# Substitutions in a minibinder against the TrkA RCK C-terminal domain

The target was the RCK C-terminal domain of the Trk system potassium uptake protein TrkA from Escherichia coli O6:H1.

Target sequence: VGVSSLRRGVAEAIEAVAHGDESTSRVVGRVIDEIKLPPGTIIGAVVRGNDVMIANDNLRIEQGDHVIMFLTDKKFITDVERLFQP

Starting binder sequence: SPPEIRRYSIEEATERFVELFEESGKGEELFEEFLKNMKEKSEENPKFKDIYEILVREIKEILASR

All structures and binding effects described here, however plausible, were computed rather than measured.

1. The first design carried Arg7Tyr in the binder's strand, where the arginine had rested against target Ile77 and formed a salt bridge with Glu81. According to the prediction, it bound far better than the starting design, and it became the running best. The tyrosine hydrogen-bonded to target Glu81 and lay against target Arg7, Arg8, Ala11 and Ile14. Binder Tyr8 and Ile10 gained backbone hydrogen bonds to target Glu12, and binder Glu12 paired with target Arg7. The ring probably filled this site better and helped seat the neighbouring backbone.

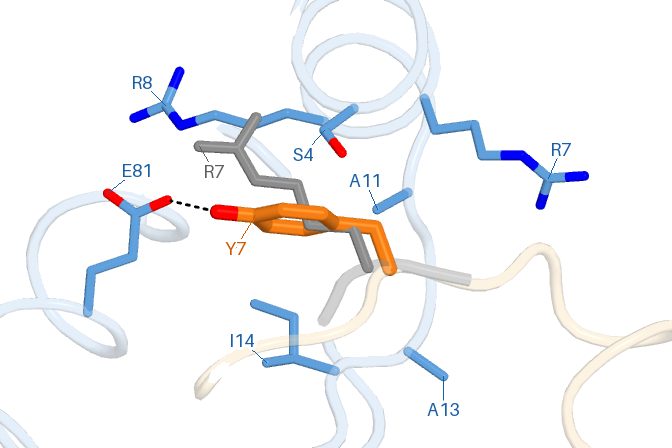
Arg7Tyr, with the old side chain in gray, the new one in orange and target residues, including Arg7, Arg8, Ile14 and Glu81, in blue. Throughout, dashed lines are the polar contacts of just the one model drawn; some don't hold up in repeat predictions, and the text doesn't count them.

2. Ser9Thr changed a strand residue that only grazed target Glu12 and Ala13. Its computed effect on binding was favorable, and it was carried forward. The threonine itself just brushed target Glu12, and binder Glu4 lost a hydrogen bond to target His19, so the contacts did not explain the gain. A beta-branched residue may have steadied the strand.

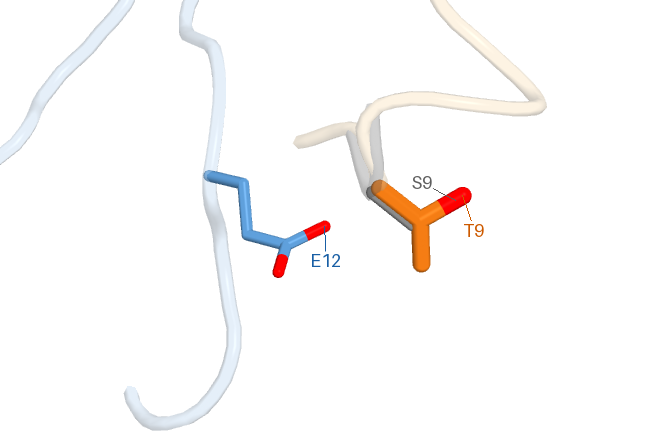
Ser9Thr beside target Glu12.

3. Tyr7Trp enlarged the ring that lay against target Arg8, Ala11 and Ile14 and hydrogen-bonded to Glu81. Modelled engagement of the target was reduced relative to the running best, so tyrosine stayed. Tryptophan kept the same partners, which left no obvious cause; perhaps the bulkier indole fitted them less comfortably.

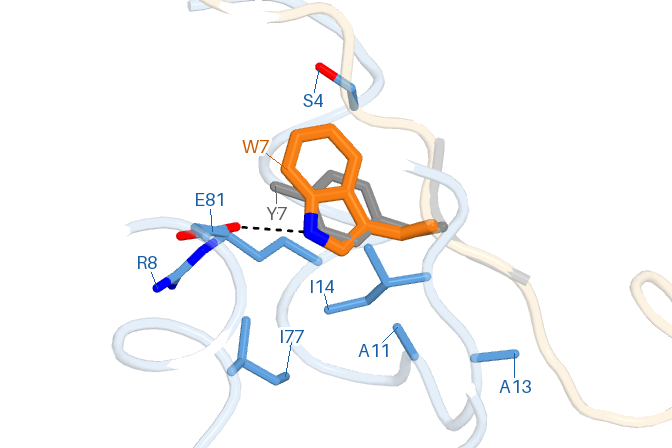
Tyr7Trp among target Arg8, Ala11, Ile14, Ile77 and Glu81.

4. Tyr7Leu put an aliphatic side chain in place of the same tyrosine, whose hydroxyl could reach target Glu81. The prediction classed it as affinity-reducing, and it was dropped. Leucine still contacted target Arg8, Ala11 and Ile14 but made no hydrogen bond to Glu81. That loss probably mattered, although the tryptophan result suggested that the bond alone was not enough.

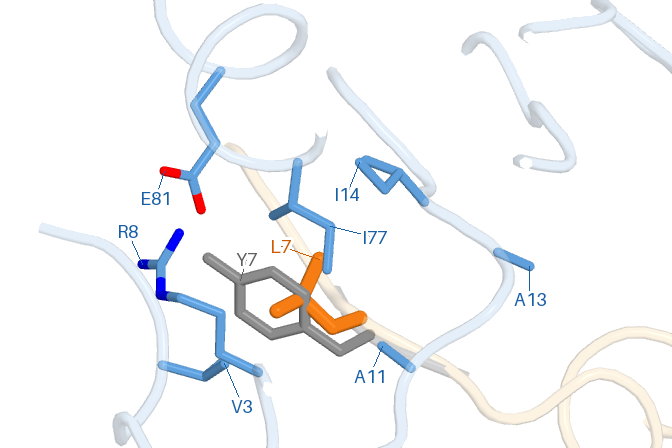
Tyr7Leu with target Arg8, Ala11, Ile14 and Glu81.

5. Glu12Phe, in the binder's first helix, replaced the glutamate that formed a salt bridge with target Arg7. This design was predicted to hold the target far more loosely than the running best, and was discarded. The phenylalanine found no lasting partner, and binder Met38 and Phe48 both lost contact with target Phe70. Removing the charge pair was a likely cause, and a new one between binder Lys26 and target Asp51 apparently did not compensate.

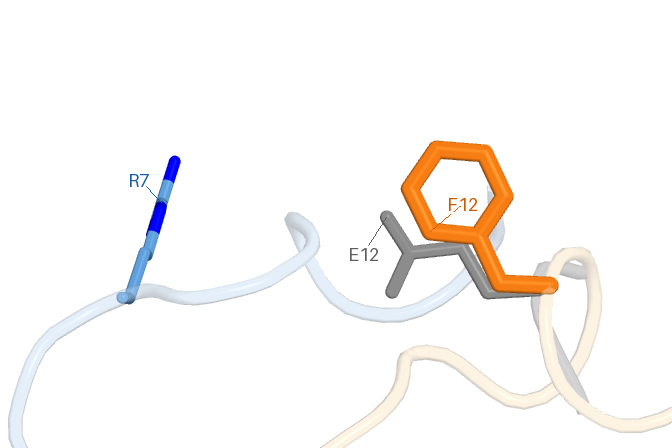
Binder substitution Glu12Phe near target Arg7.

6. Lys47Leu altered a third-helix residue that leaned on target Thr72. In the model it hindered binding, and lysine was retained. Leucine hardly reached target Gly40 or Thr72, while binder Phe48 traded target Phe70 for Gly40 and Thr41. The longer lysine may have been better suited to spanning the gap to this loop.

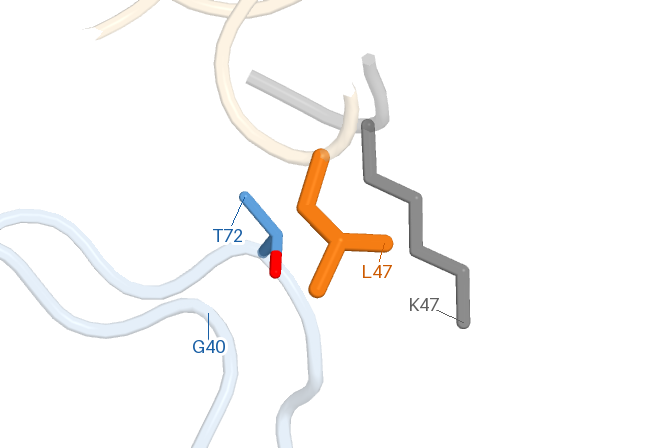
Lys47Leu with target Gly40 and Thr72.

7. Leu55Arg introduced a charge farther along the third helix, where leucine had packed against target Phe70. The variant was predicted to bind far worse than the running best and was not kept. Arginine left Phe70 and only skimmed target Glu12, while binder Lys47 and Phe48 lost their respective contacts with target Thr72 and Phe70. A charged group at this hydrophobic position probably disturbed the seating of the helix.

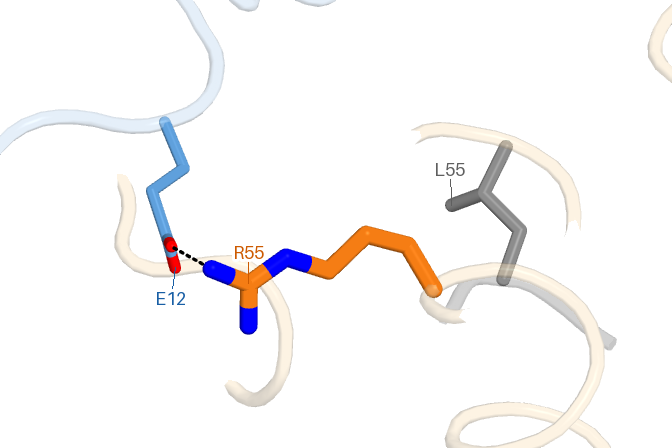
Leu55Arg near target Glu12, with the old binder superimposed on the new pose.

8. Arg16Leu replaced the first-helix arginine that was salt-bridged to target Glu15. The computed effect on binding was unfavorable, leaving the running best unchanged. Leucine made only glancing contact with target Glu15 and Ile68, so it seemed to give up the charge pair for little packing in return.

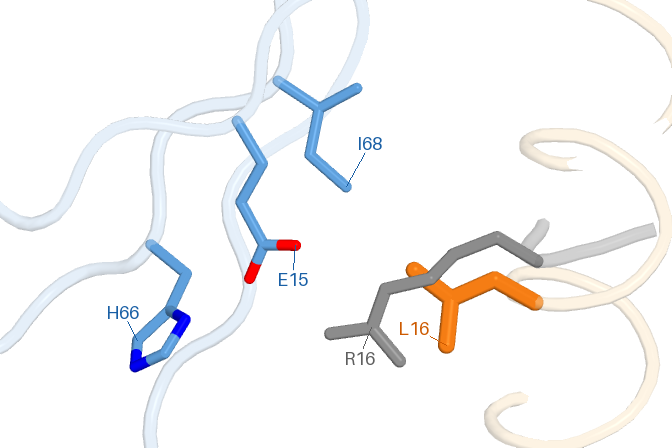
Arg16Leu with target Glu15, His66 and Ile68.

9. Arg16Lys exchanged that same partner of target Glu15 for another basic residue. Predicted engagement fell below that of the running best, and arginine stayed. Lysine preserved the salt bridge and touched target Ile68, but binder Leu20 lost target Val47. Charge alone appeared insufficient; the reach and hydrogen-bonding geometry of arginine could account for its advantage over both replacements.

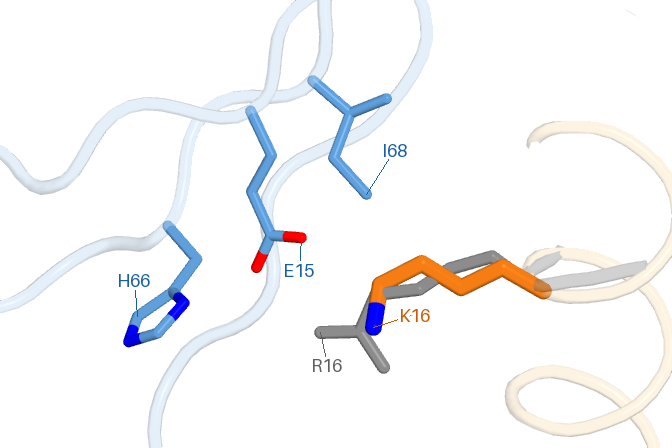
Arg16Lys with target Glu15, His66 and Ile68.

10. Thr9Arg placed a long, basic side chain where threonine had scarcely met target Glu12. It came out as affinity-reducing in the prediction and was set aside. Arginine did form a salt bridge with target Glu12 and pack against Val10, although binder Phe48 lost target Phe70. As with serine, the result would fit a position where strand preference counted for more than direct contact.

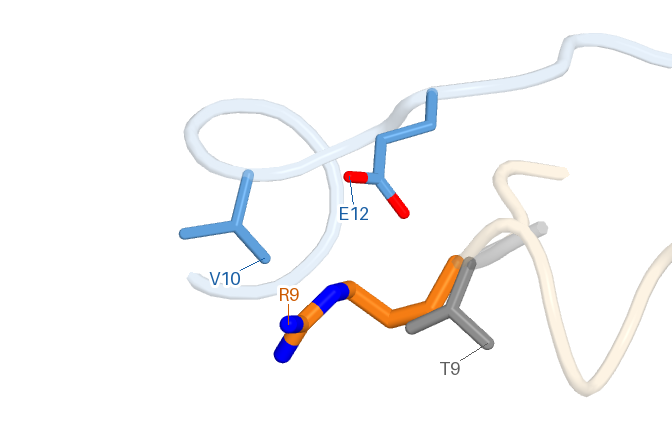
Thr9Arg beside target Val10 and Glu12.

11. Ile10Tyr changed a first-helix residue that sat against target Glu12 and Phe70 and bonded to that glutamate through its backbone. The binder was expected to hold on more loosely than the running best, so isoleucine remained. Tyrosine kept those contacts and added a hydrogen bond to the backbone of target Leu71, but binder Phe48 again lost target Phe70. The larger ring may have crowded its neighbours.

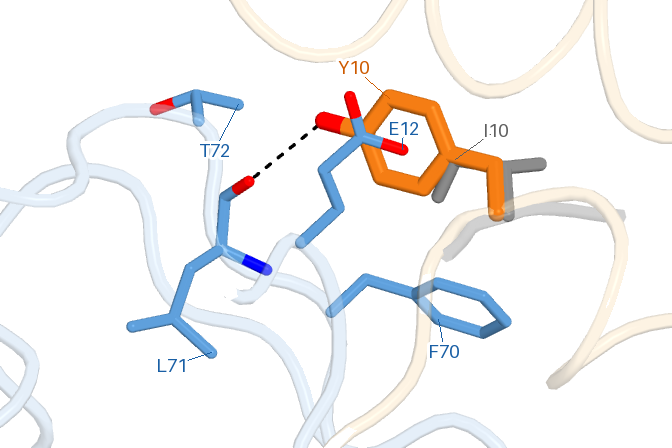
Ile10Tyr with target Glu12, Phe70, Leu71 and Thr72.

12. Met38Tyr, in the second helix, replaced a methionine lying across target Ile42, Gly44 and Phe70. It greatly hindered modelled binding and was not carried forward. Tyrosine touched the same residues, while target Phe70 lost binder Phe48 and gained binder Ala13. These modest shifts did not explain so large a drop, but a rigid, polar-tipped ring may have fitted poorly where flexible methionine could adapt.

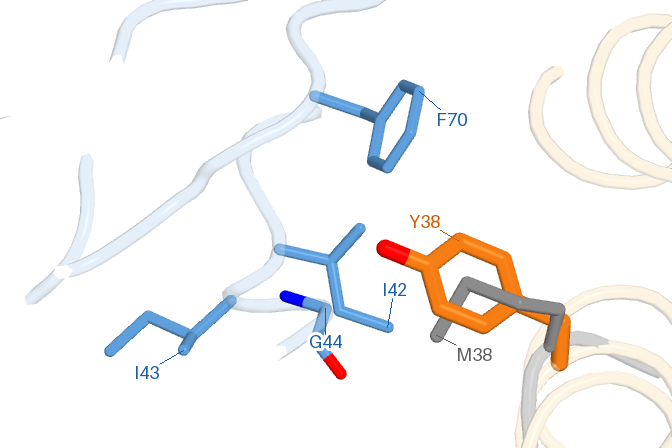
Met38Tyr with target Ile42, Ile43, Gly44 and Phe70.

13. Leu55Ile swapped the third-helix leucine on target Phe70 for its isomer. According to the prediction, this design bound better than the running best, which it replaced. Isoleucine stayed on Phe70, and the first helix made new contacts: binder Ala13 with target Phe70, binder Arg16 with target Ile68, and binder Phe17 with target Gly44. Although binder Ile10 lost target Phe70, the altered branching may have let the helices settle more snugly on the sheet.

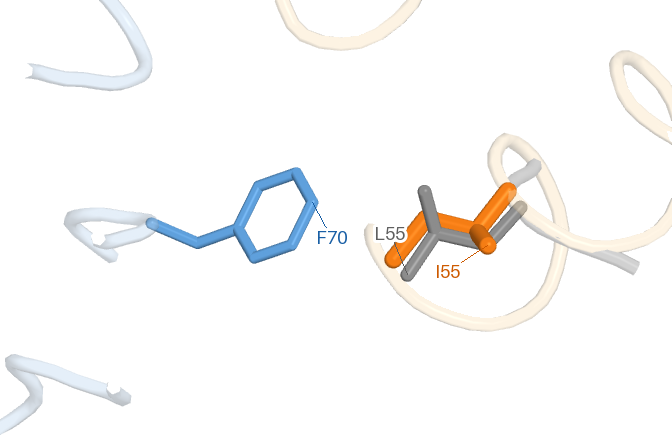
Leu55Ile beside target Phe70.

14. Ile5His changed a strand residue that contacted target Ala16 and Glu81. Its computed effect on binding was essentially null, and isoleucine was kept. Histidine retained both partners and added target Ile14. Binder Tyr7 gained target Ile77, while binder Arg16 lost its packing against target Glu15, so small gains and losses may have cancelled.

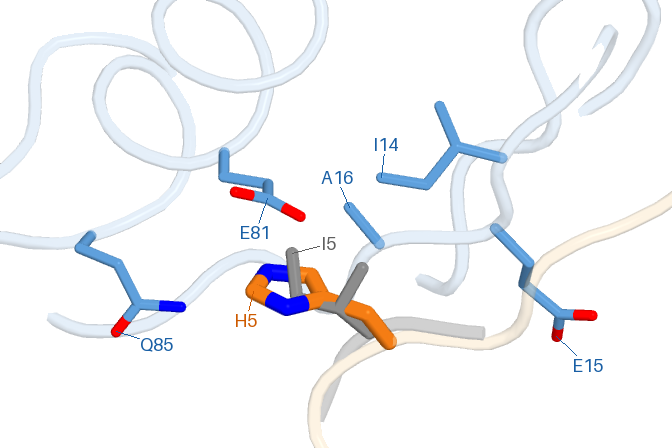
Ile5His with target Ile14, Ala16, Glu81 and Gln85.

15. Ile51Val shortened a third-helix side chain that rested on target Phe70 and Thr72. Predicted engagement was comparable to that of the running best, which stayed as it was. Valine kept Phe70 but gave up Thr72, and binder Ile10 regained target Phe70. Continued coverage of that ring probably made the missing carbon tolerable.

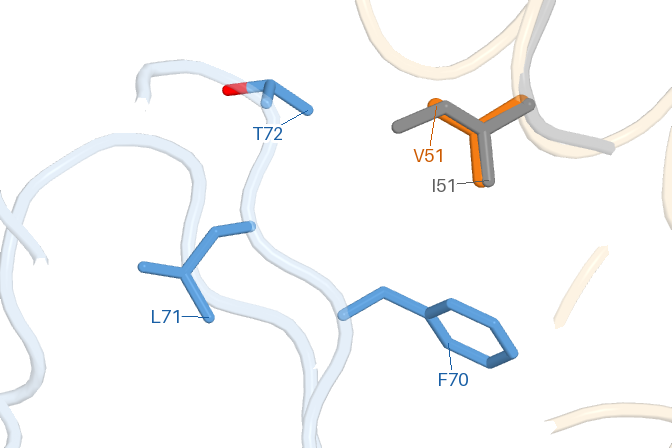
Ile51Val with target Phe70, Leu71 and Thr72.

16. Phe34Leu replaced the second-helix ring that lay over target Gly44 and Ile54. The prediction classed it as affinity-reducing, and phenylalanine was retained. Leucine only brushed those residues, and the first-helix contacts that had arrived with Leu55Ile disappeared. Because glycine has no side chain, a broad ring was probably needed to fill the space above it.

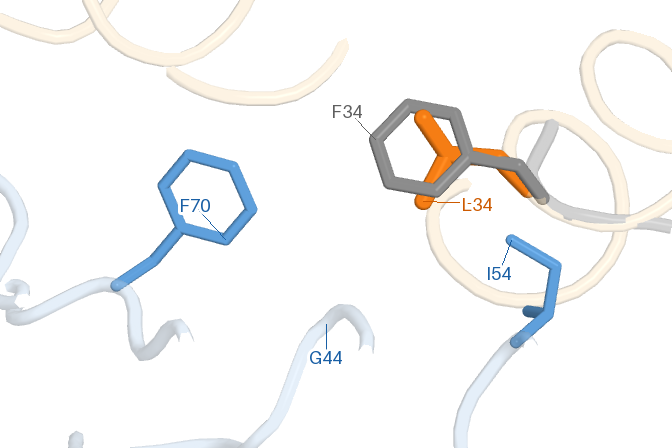
Phe34Leu with target Gly44, Ile54 and Phe70.

The best design overall was design 13, which combined Arg7Tyr, Ser9Thr and Leu55Ile. It was predicted to bind far better than the start, and its interface was modelled with confidence.

Final binder sequence: SPPEIRYYTIEEATERFVELFEESGKGEELFEEFLKNMKEKSEENPKFKDIYEIIVREIKEILASR

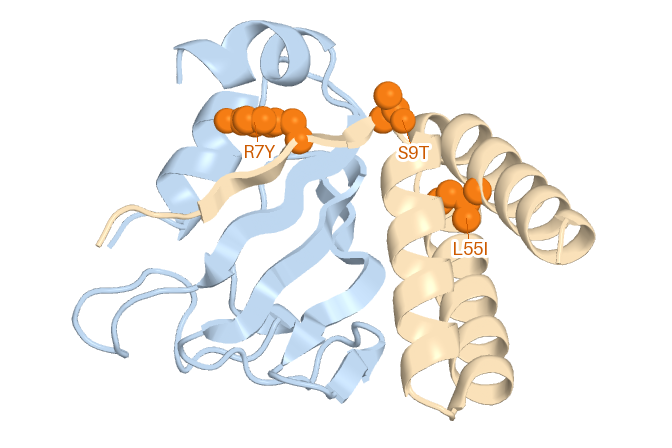
The final complex, with the target in pale blue, the binder in pale orange and the side chains from Arg7Tyr, Ser9Thr and Leu55Ile as orange spheres.

Taken together, the predictions favored a binder whose strand paired, through the backbones of Glu4, Arg6 and Tyr8, with the target strand from Glu12 to Val17. Binder position 7 did best with tyrosine, which combined ring packing with a hydrogen bond to target Glu81, and position 9 with threonine. In the first helix, the predictions favored binder Glu12 opposite target Arg7 and binder Arg16 opposite target Glu15.

Over the target's hydrophobic face, around Ile42, Gly44, Ile54 and Phe70, they favored nonpolar binder side chains of well-matched shape: isoleucine at 10 and 55, phenylalanine at 34 and methionine at 38. Binder Phe17, Leu20, Phe21 and Phe48 also covered this face but were never varied, while position 5 tolerated histidine and position 51 valine. The changes to avoid, as far as the predictions went, were arginine at 9 or 55, tyrosine at 10 or 38, leucine at 34 or 47, and the loss of either salt bridge. An added polar contact did not by itself improve predicted binding.